# Designing a minibinder for an Ensifer phosphohydrolase

The target is a metal-dependent phosphohydrolase from Ensifer, possibly a single domain of it.

Target sequence: MEECAAARDVAAHAHSGQLDKAGDPYFHHCQRVADAVVGEKAKAVAFLHDVLEKSPGWTRDRLIETGFSPEVVCAVEMLTIQSGETKDALTLRAAKNPLSLVVKRADLQDNLEQLERLGRNGAEYRHRLQLLAQVSETKSMAPQSRNGDADSDDLD

Starting binder, 68 residues: SAEYYRRQREKLTRQITRDTRKLARLKALRGRSQGASRTSTERDINFVEFLIIVRTRQLSDVIAEENA

The target's site includes helical residues Asp9, Val10, His13, Arg62, Glu65 and Thr66, and a loop carrying Pro56, Gly57 and Trp58. The binder meets it mainly through its second helix. All structures and binding effects here are predicted, not measured. Each trial mutates the current lead, initially the starting binder.

## Trial 1

Q: Binder Ser40 and Asp61 have no lasting target contacts. Would you expect p.Ser40Thr with p.Asp61Asn to loosen the binder's hold?

A: No, the predicted hold is about the same. Neither replacement engages the target, which probably explains it. The current lead stays.

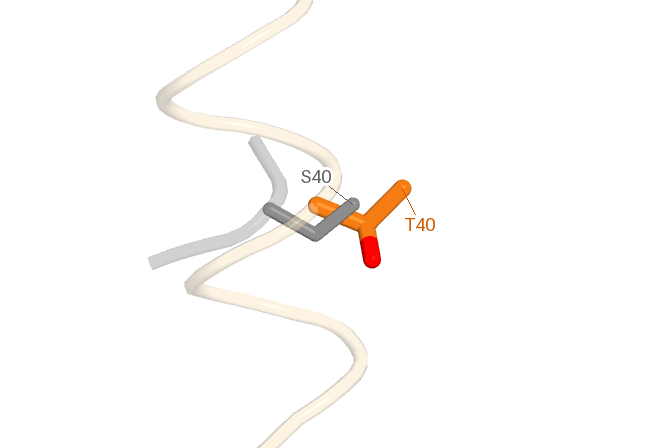
The p.Ser40Thr site, with the old side chain gray and the new one orange; target residues, blue in these close-ups, are too distant to appear. Dashes in these pictures mark polar contacts in a single prediction; only those that persist from model to model count as bonds in the text.

## Trial 2

Q: Binder Phe47 rests against target Trp58, Arg62 and Glu65, and Phe50 against target Asp9, Val10, His13 and Trp58. Will the target be bound less tightly after p.Phe47Leu with p.Phe50Tyr?

A: Yes, far less tightly, by prediction. No reliable complex emerges. Losing one ring and adding a hydroxyl to the other may disturb packing around target Trp58, but their effects cannot be separated.

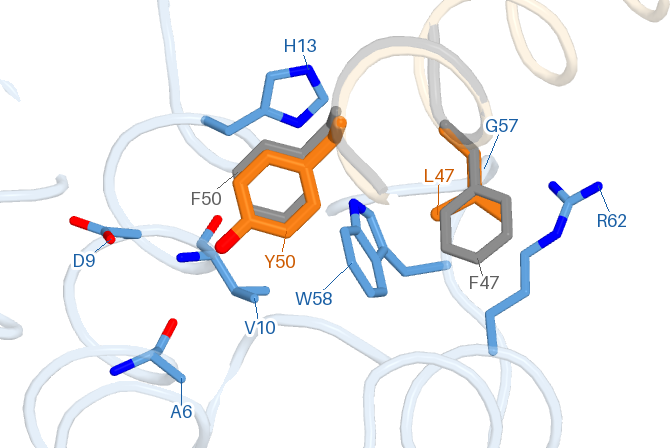
p.Phe47Leu and p.Phe50Tyr, overlaid on the earlier pose, near target Val10, His13, Trp58 and Arg62.

## Trial 3

Q: Binder Asp44 forms a salt bridge with target Arg62, which Phe47 also touches. Does p.Asp44Trp with p.Phe47Tyr tend to improve or spoil binding?

A: It spoils predicted binding badly. The placement becomes uncertain. Tryptophan removes the charge pairing and tyrosine adds a polar group; either could be responsible.

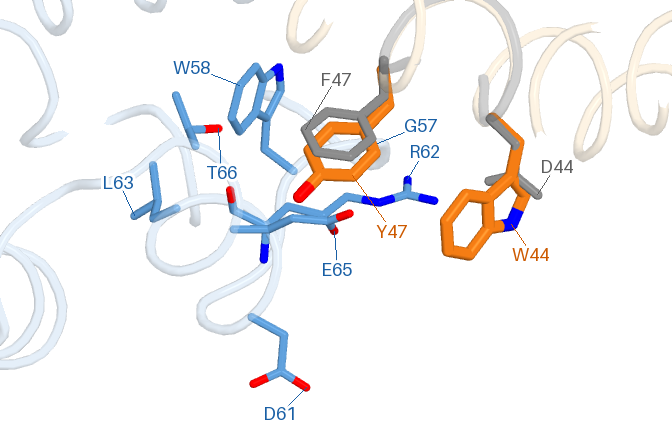
p.Asp44Trp and p.Phe47Tyr, overlaid on the earlier pose, near target Trp58, Arg62 and Glu65.

## Trial 4

Q: Binder Asp44 pairs with target Arg62. Gain, loss or no change from p.Asp44Glu?

A: A predicted loss. The salt bridge goes, along with binder Arg43's contacts with target Pro56 and Gly57 and binder Asp19's proximity to target Glu65. The charge is conserved, so the longer side chain probably fits less well.

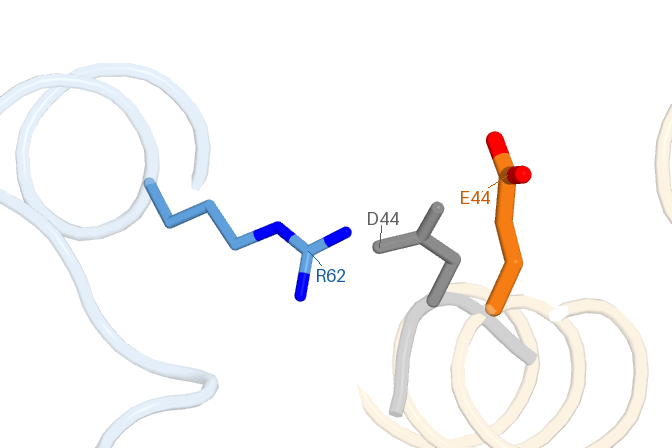
p.Asp44Glu beside target Arg62.

## Trial 5

Q: Binder Leu51 lies against target Glu65 and Thr66. Would you expect p.Leu51Asn to help the binder engage?

A: No, it should hinder engagement greatly. No dependable pose is found. A polar amide is probably a poor substitute for leucine against the carbon-rich parts of these residues.

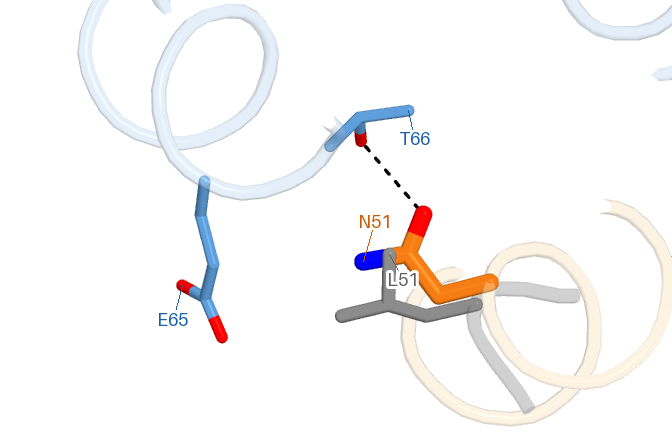
p.Leu51Asn beside target Glu65 and Thr66.

## Trial 6

Q: Binder Phe50 covers target Asp9, Val10, His13 and Trp58. Comment on whether p.Phe50Leu favours or disfavours binding.

A: It does neither in the prediction. Leucine keeps all these partners except Asp9, suggesting that the ring is dispensable. One like-charge pairing replaces another: binder Asp19 leaves target Glu65, while binder Arg57 nears target Arg8. The current lead stays.

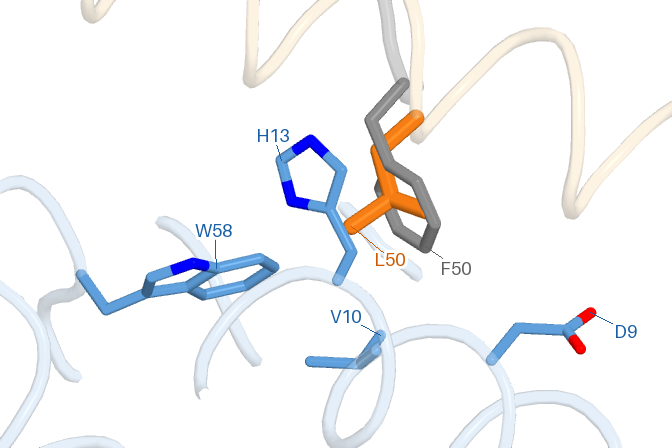
p.Phe50Leu among target Asp9, Val10, His13 and Trp58.

## Trial 7

Q: Binder Gln58 only grazes target Met1 and Thr66. Would you expect p.Gln58Glu to loosen the hold?

A: Yes, the modelled hold loosens sharply. The binder has no trustworthy placement. Such light contacts do not explain this, though a new negative charge may be unwelcome on a surface already carrying acidic residues.

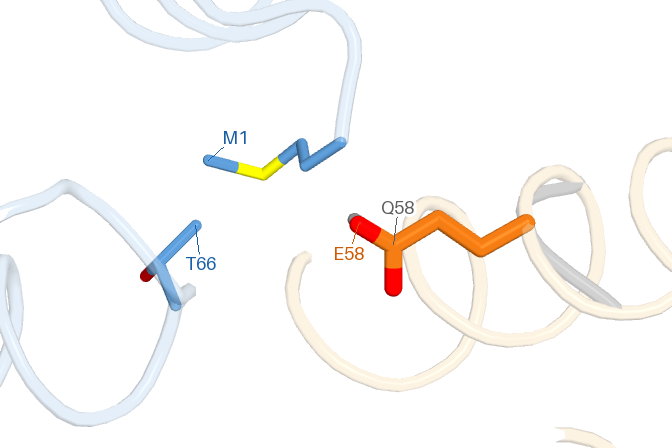
p.Gln58Glu, overlaid on the earlier pose, near target Met1 and Thr66.

## Trial 8

Q: Binder Phe47 spans target Trp58, Arg62 and Glu65. Will the target be bound less tightly after p.Phe47Ser?

A: Yes, predicted binding is far weaker. No convincing complex remains. This single mutation shows that position 47 matters, probably because its ring fills a space that small, polar serine cannot.

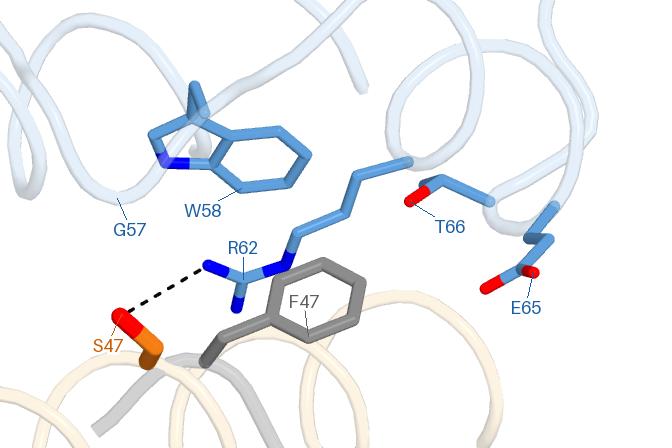
p.Phe47Ser near target Trp58, Arg62 and Glu65.

## Trial 9

Q: Binder Asp44 and Arg57 form salt bridges with target Arg62 and Asp9, respectively. Does p.Asp44Glu with p.Arg57Met tend to improve or spoil binding?

A: It spoils computed binding severely. The pose is no longer reliable. Glu44 alone costs less, so removing the positive charge opposite target Asp9 probably adds to the damage.

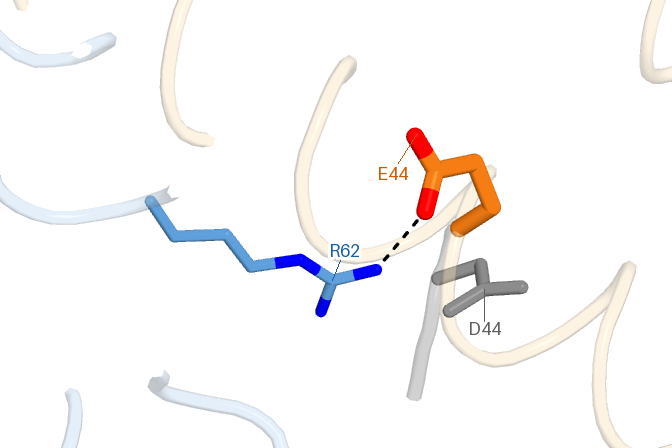
p.Asp44Glu beside target Arg62.

## Trial 10

Q: Binder Phe50 touches target Asp9, Val10, His13 and Trp58, while Arg55 hydrogen-bonds to the backbone of target Glu65. Gain, loss or no change from p.Phe50Ile with p.Arg55Lys?

A: A predicted gain, and this becomes the current lead. Ile50 keeps target Val10, His13 and Trp58, Lys55 finds no steady partner, and binder Val54 now meets target Thr66. The helix may seat better, though this trial cannot credit either mutation alone.

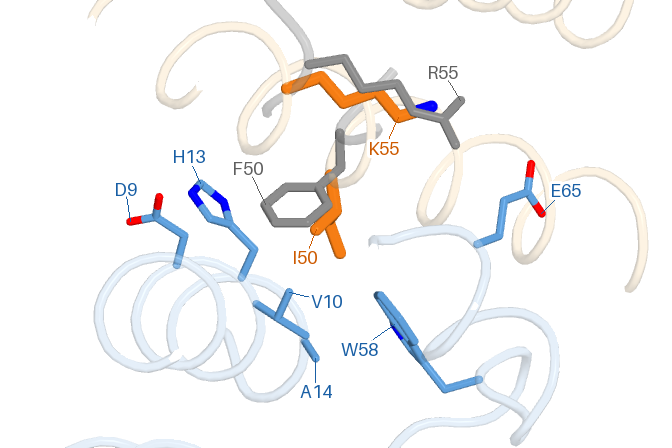
p.Phe50Ile and p.Arg55Lys with target Val10, His13, Trp58 and Glu65.

## Trial 11

Q: In the current lead, binder Asp44 still pairs with target Arg62. Would you expect p.Asp44Glu to help engagement here?

A: No, it should hinder engagement. This time the salt bridge survives, so the contacts do not explain the loss. Aspartate's shorter reach may simply give better geometry.

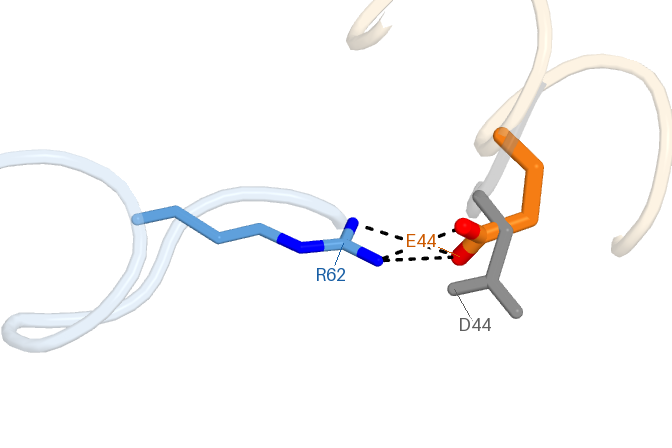
p.Asp44Glu beside target Arg62.

## Trial 12

Q: Binder Phe47 touches target Trp58, Arg62 and Glu65, and Ile53 touches target His13. Comment on whether p.Phe47Leu with p.Ile53Arg favours or disfavours binding.

A: It strongly disfavours predicted binding. No clear docking arrangement results. Losing the ring is a plausible cause, but so is placing a long, charged side chain by target His13.

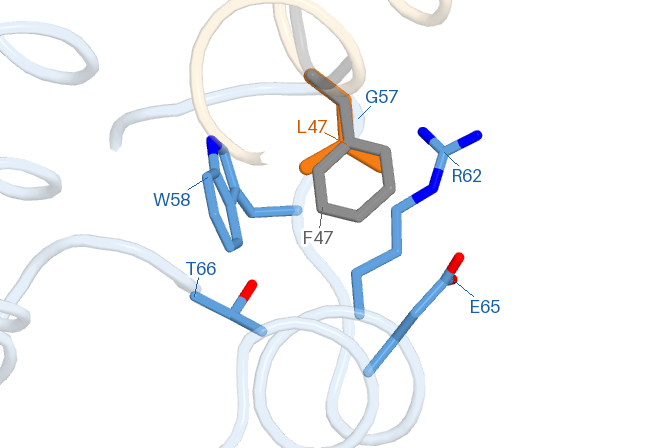
p.Phe47Leu, overlaid on the earlier pose, near target Trp58, Arg62 and Glu65.

## Trial 13

Q: Binder Lys55 has no lasting target contact. Would you expect p.Lys55Arg to loosen the hold?

A: No, it tightens the predicted hold, and this becomes the current lead. The hydrogen bond to target Glu65's backbone returns, probably because arginine's longer reach and multiple donors suit that carbonyl.

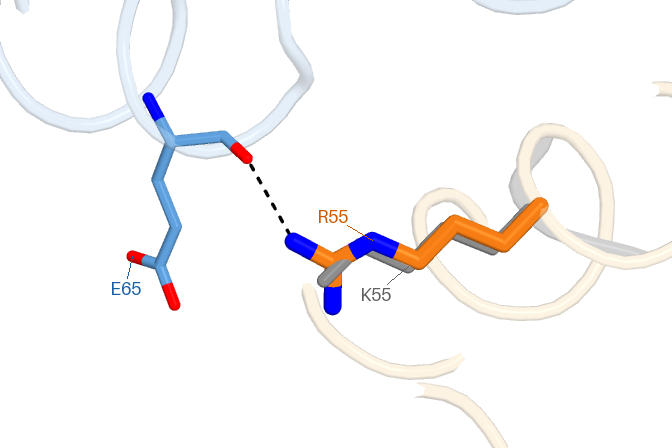
p.Lys55Arg beside target Glu65.

## Trial 14

Q: Binder Asp19 has no steady partner, while Ile50 now nestles among target Val10, His13, Ala14 and Trp58. Will the target be bound less tightly after p.Asp19Ala with p.Ile50Glu?

A: Yes, far less tightly in the model. No credible pose survives. Burying a charge in this largely nonpolar patch is the likelier cause, though neither mutation is tested alone.

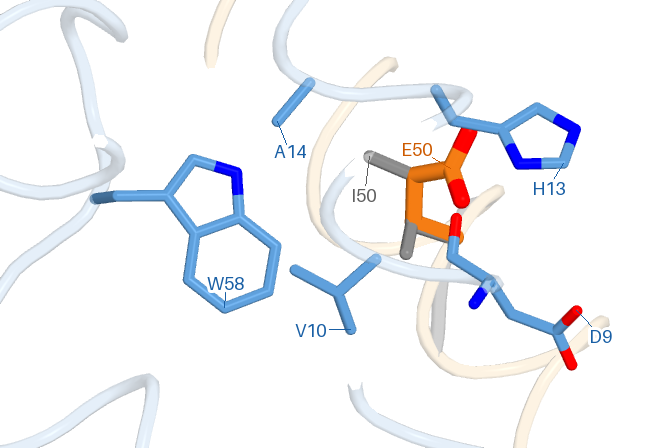
p.Ile50Glu, overlaid on the earlier pose, near target Val10, His13, Ala14 and Trp58.

## Trial 15

Q: Binder Arg43 leans on target Pro56 and Gly57, and Asp44 pairs with target Arg62. Does p.Arg43Leu with p.Asp44Trp tend to improve or spoil binding?

A: It spoils predicted binding badly. The complex cannot be placed with confidence. Lost loop contacts, the missing charge pair and tryptophan's bulk could each contribute.

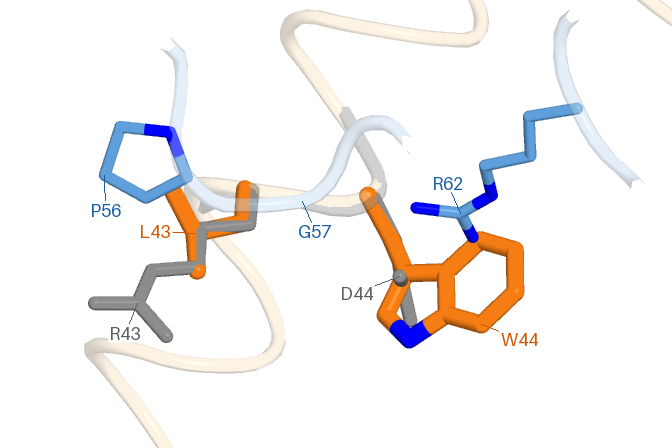
p.Arg43Leu and p.Asp44Trp, overlaid on the earlier pose, near target Pro56, Gly57 and Arg62.

## Trial 16

Q: The binder's own Glu65 makes no sustained target contact. Gain, loss or no change from p.Glu65Asp?

A: Essentially no predicted change. Aspartate keeps the charge and also stays clear of the target, so neutrality is unsurprising. The current lead stays.

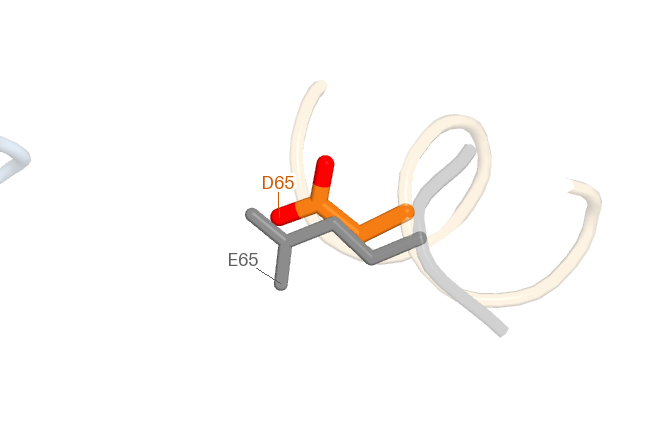
p.Glu65Asp in the binder, with no target residue close enough to draw.

## Trial 17

Q: Binder Ile50 touches target Val10, His13, Ala14 and Trp58, while binder Glu65 has no steady partner. Would you expect p.Ile50Ala with p.Glu65Asp to help engagement?

A: No, predicted engagement seems unaffected. Ala50 keeps only target His13 and Trp58, but binder Glu49 and Asn46 gain hydrogen bonds with target His13, the latter involving backbone. These may offset the lost packing. The current lead stays.

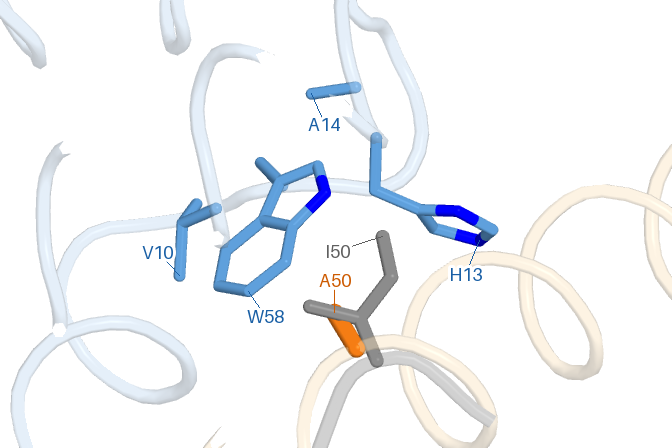
p.Ile50Ala near target Val10, His13, Ala14 and Trp58.

## Trial 18

Q: Binder Phe47 contacts target Trp58, Arg62 and Glu65, and Leu51 contacts target Glu65 and Thr66. Comment on whether p.Phe47Leu with p.Leu51Phe favours or disfavours binding.

A: It strongly disfavours modelled binding. The pose is unreliable. The swap preserves composition, which suggests that shape at each position matters beyond total hydrophobicity.

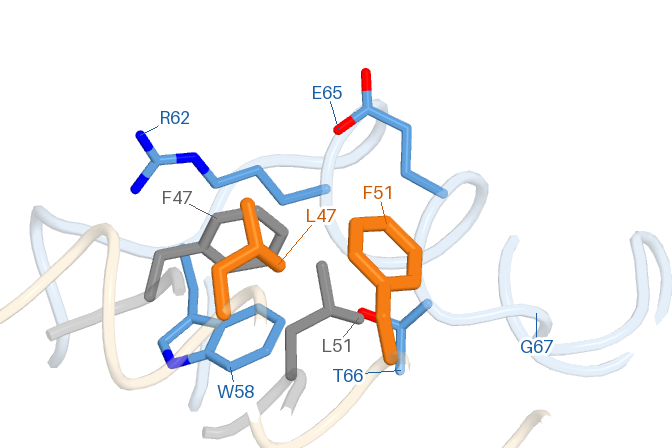
p.Phe47Leu and p.Leu51Phe near target Trp58, Arg62, Glu65 and Thr66.

## What this target wants from a binder

The best design comes from trial 13: SAEYYRRQREKLTRQITRDTRKLARLKALRGRSQGASRTSTERDINFVEILIIVRTRQLSDVIAEENA

Its interface is confidently modelled, and its predicted binding is far better than the start's. With Arg55 restored, the only net mutation is p.Phe50Ile, which therefore earns the credit.

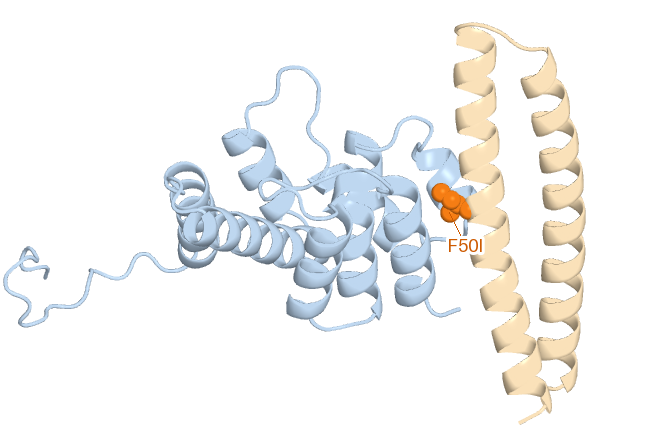
The final complex, with the target pale blue, the binder pale orange and the changed side chain, Ile50, as orange spheres.

The predictions favor a nonpolar core on the binder's second helix: Phe47 against target Trp58, Arg62 and Glu65, Leu51 against target Glu65 and Thr66, and Ile50 among target Val10, His13, Ala14 and Trp58. Position 50 has some latitude, since leucine matches phenylalanine and alanine roughly matches isoleucine.

Around that core, they favor short, acidic Asp44 for target Arg62, Arg55 for the backbone of target Glu65, and probably Arg57 for target Asp9. Binder Arg43, Ile53, Val54 and Gln58 complete the rim.

They argue against serine at binder position 47, asparagine at 51 and glutamate at 44 or 58. Leucine or tyrosine at 47, tryptophan at 44, tyrosine or glutamate at 50 and phenylalanine at 51 are also suspect, though each is tried only alongside another mutation.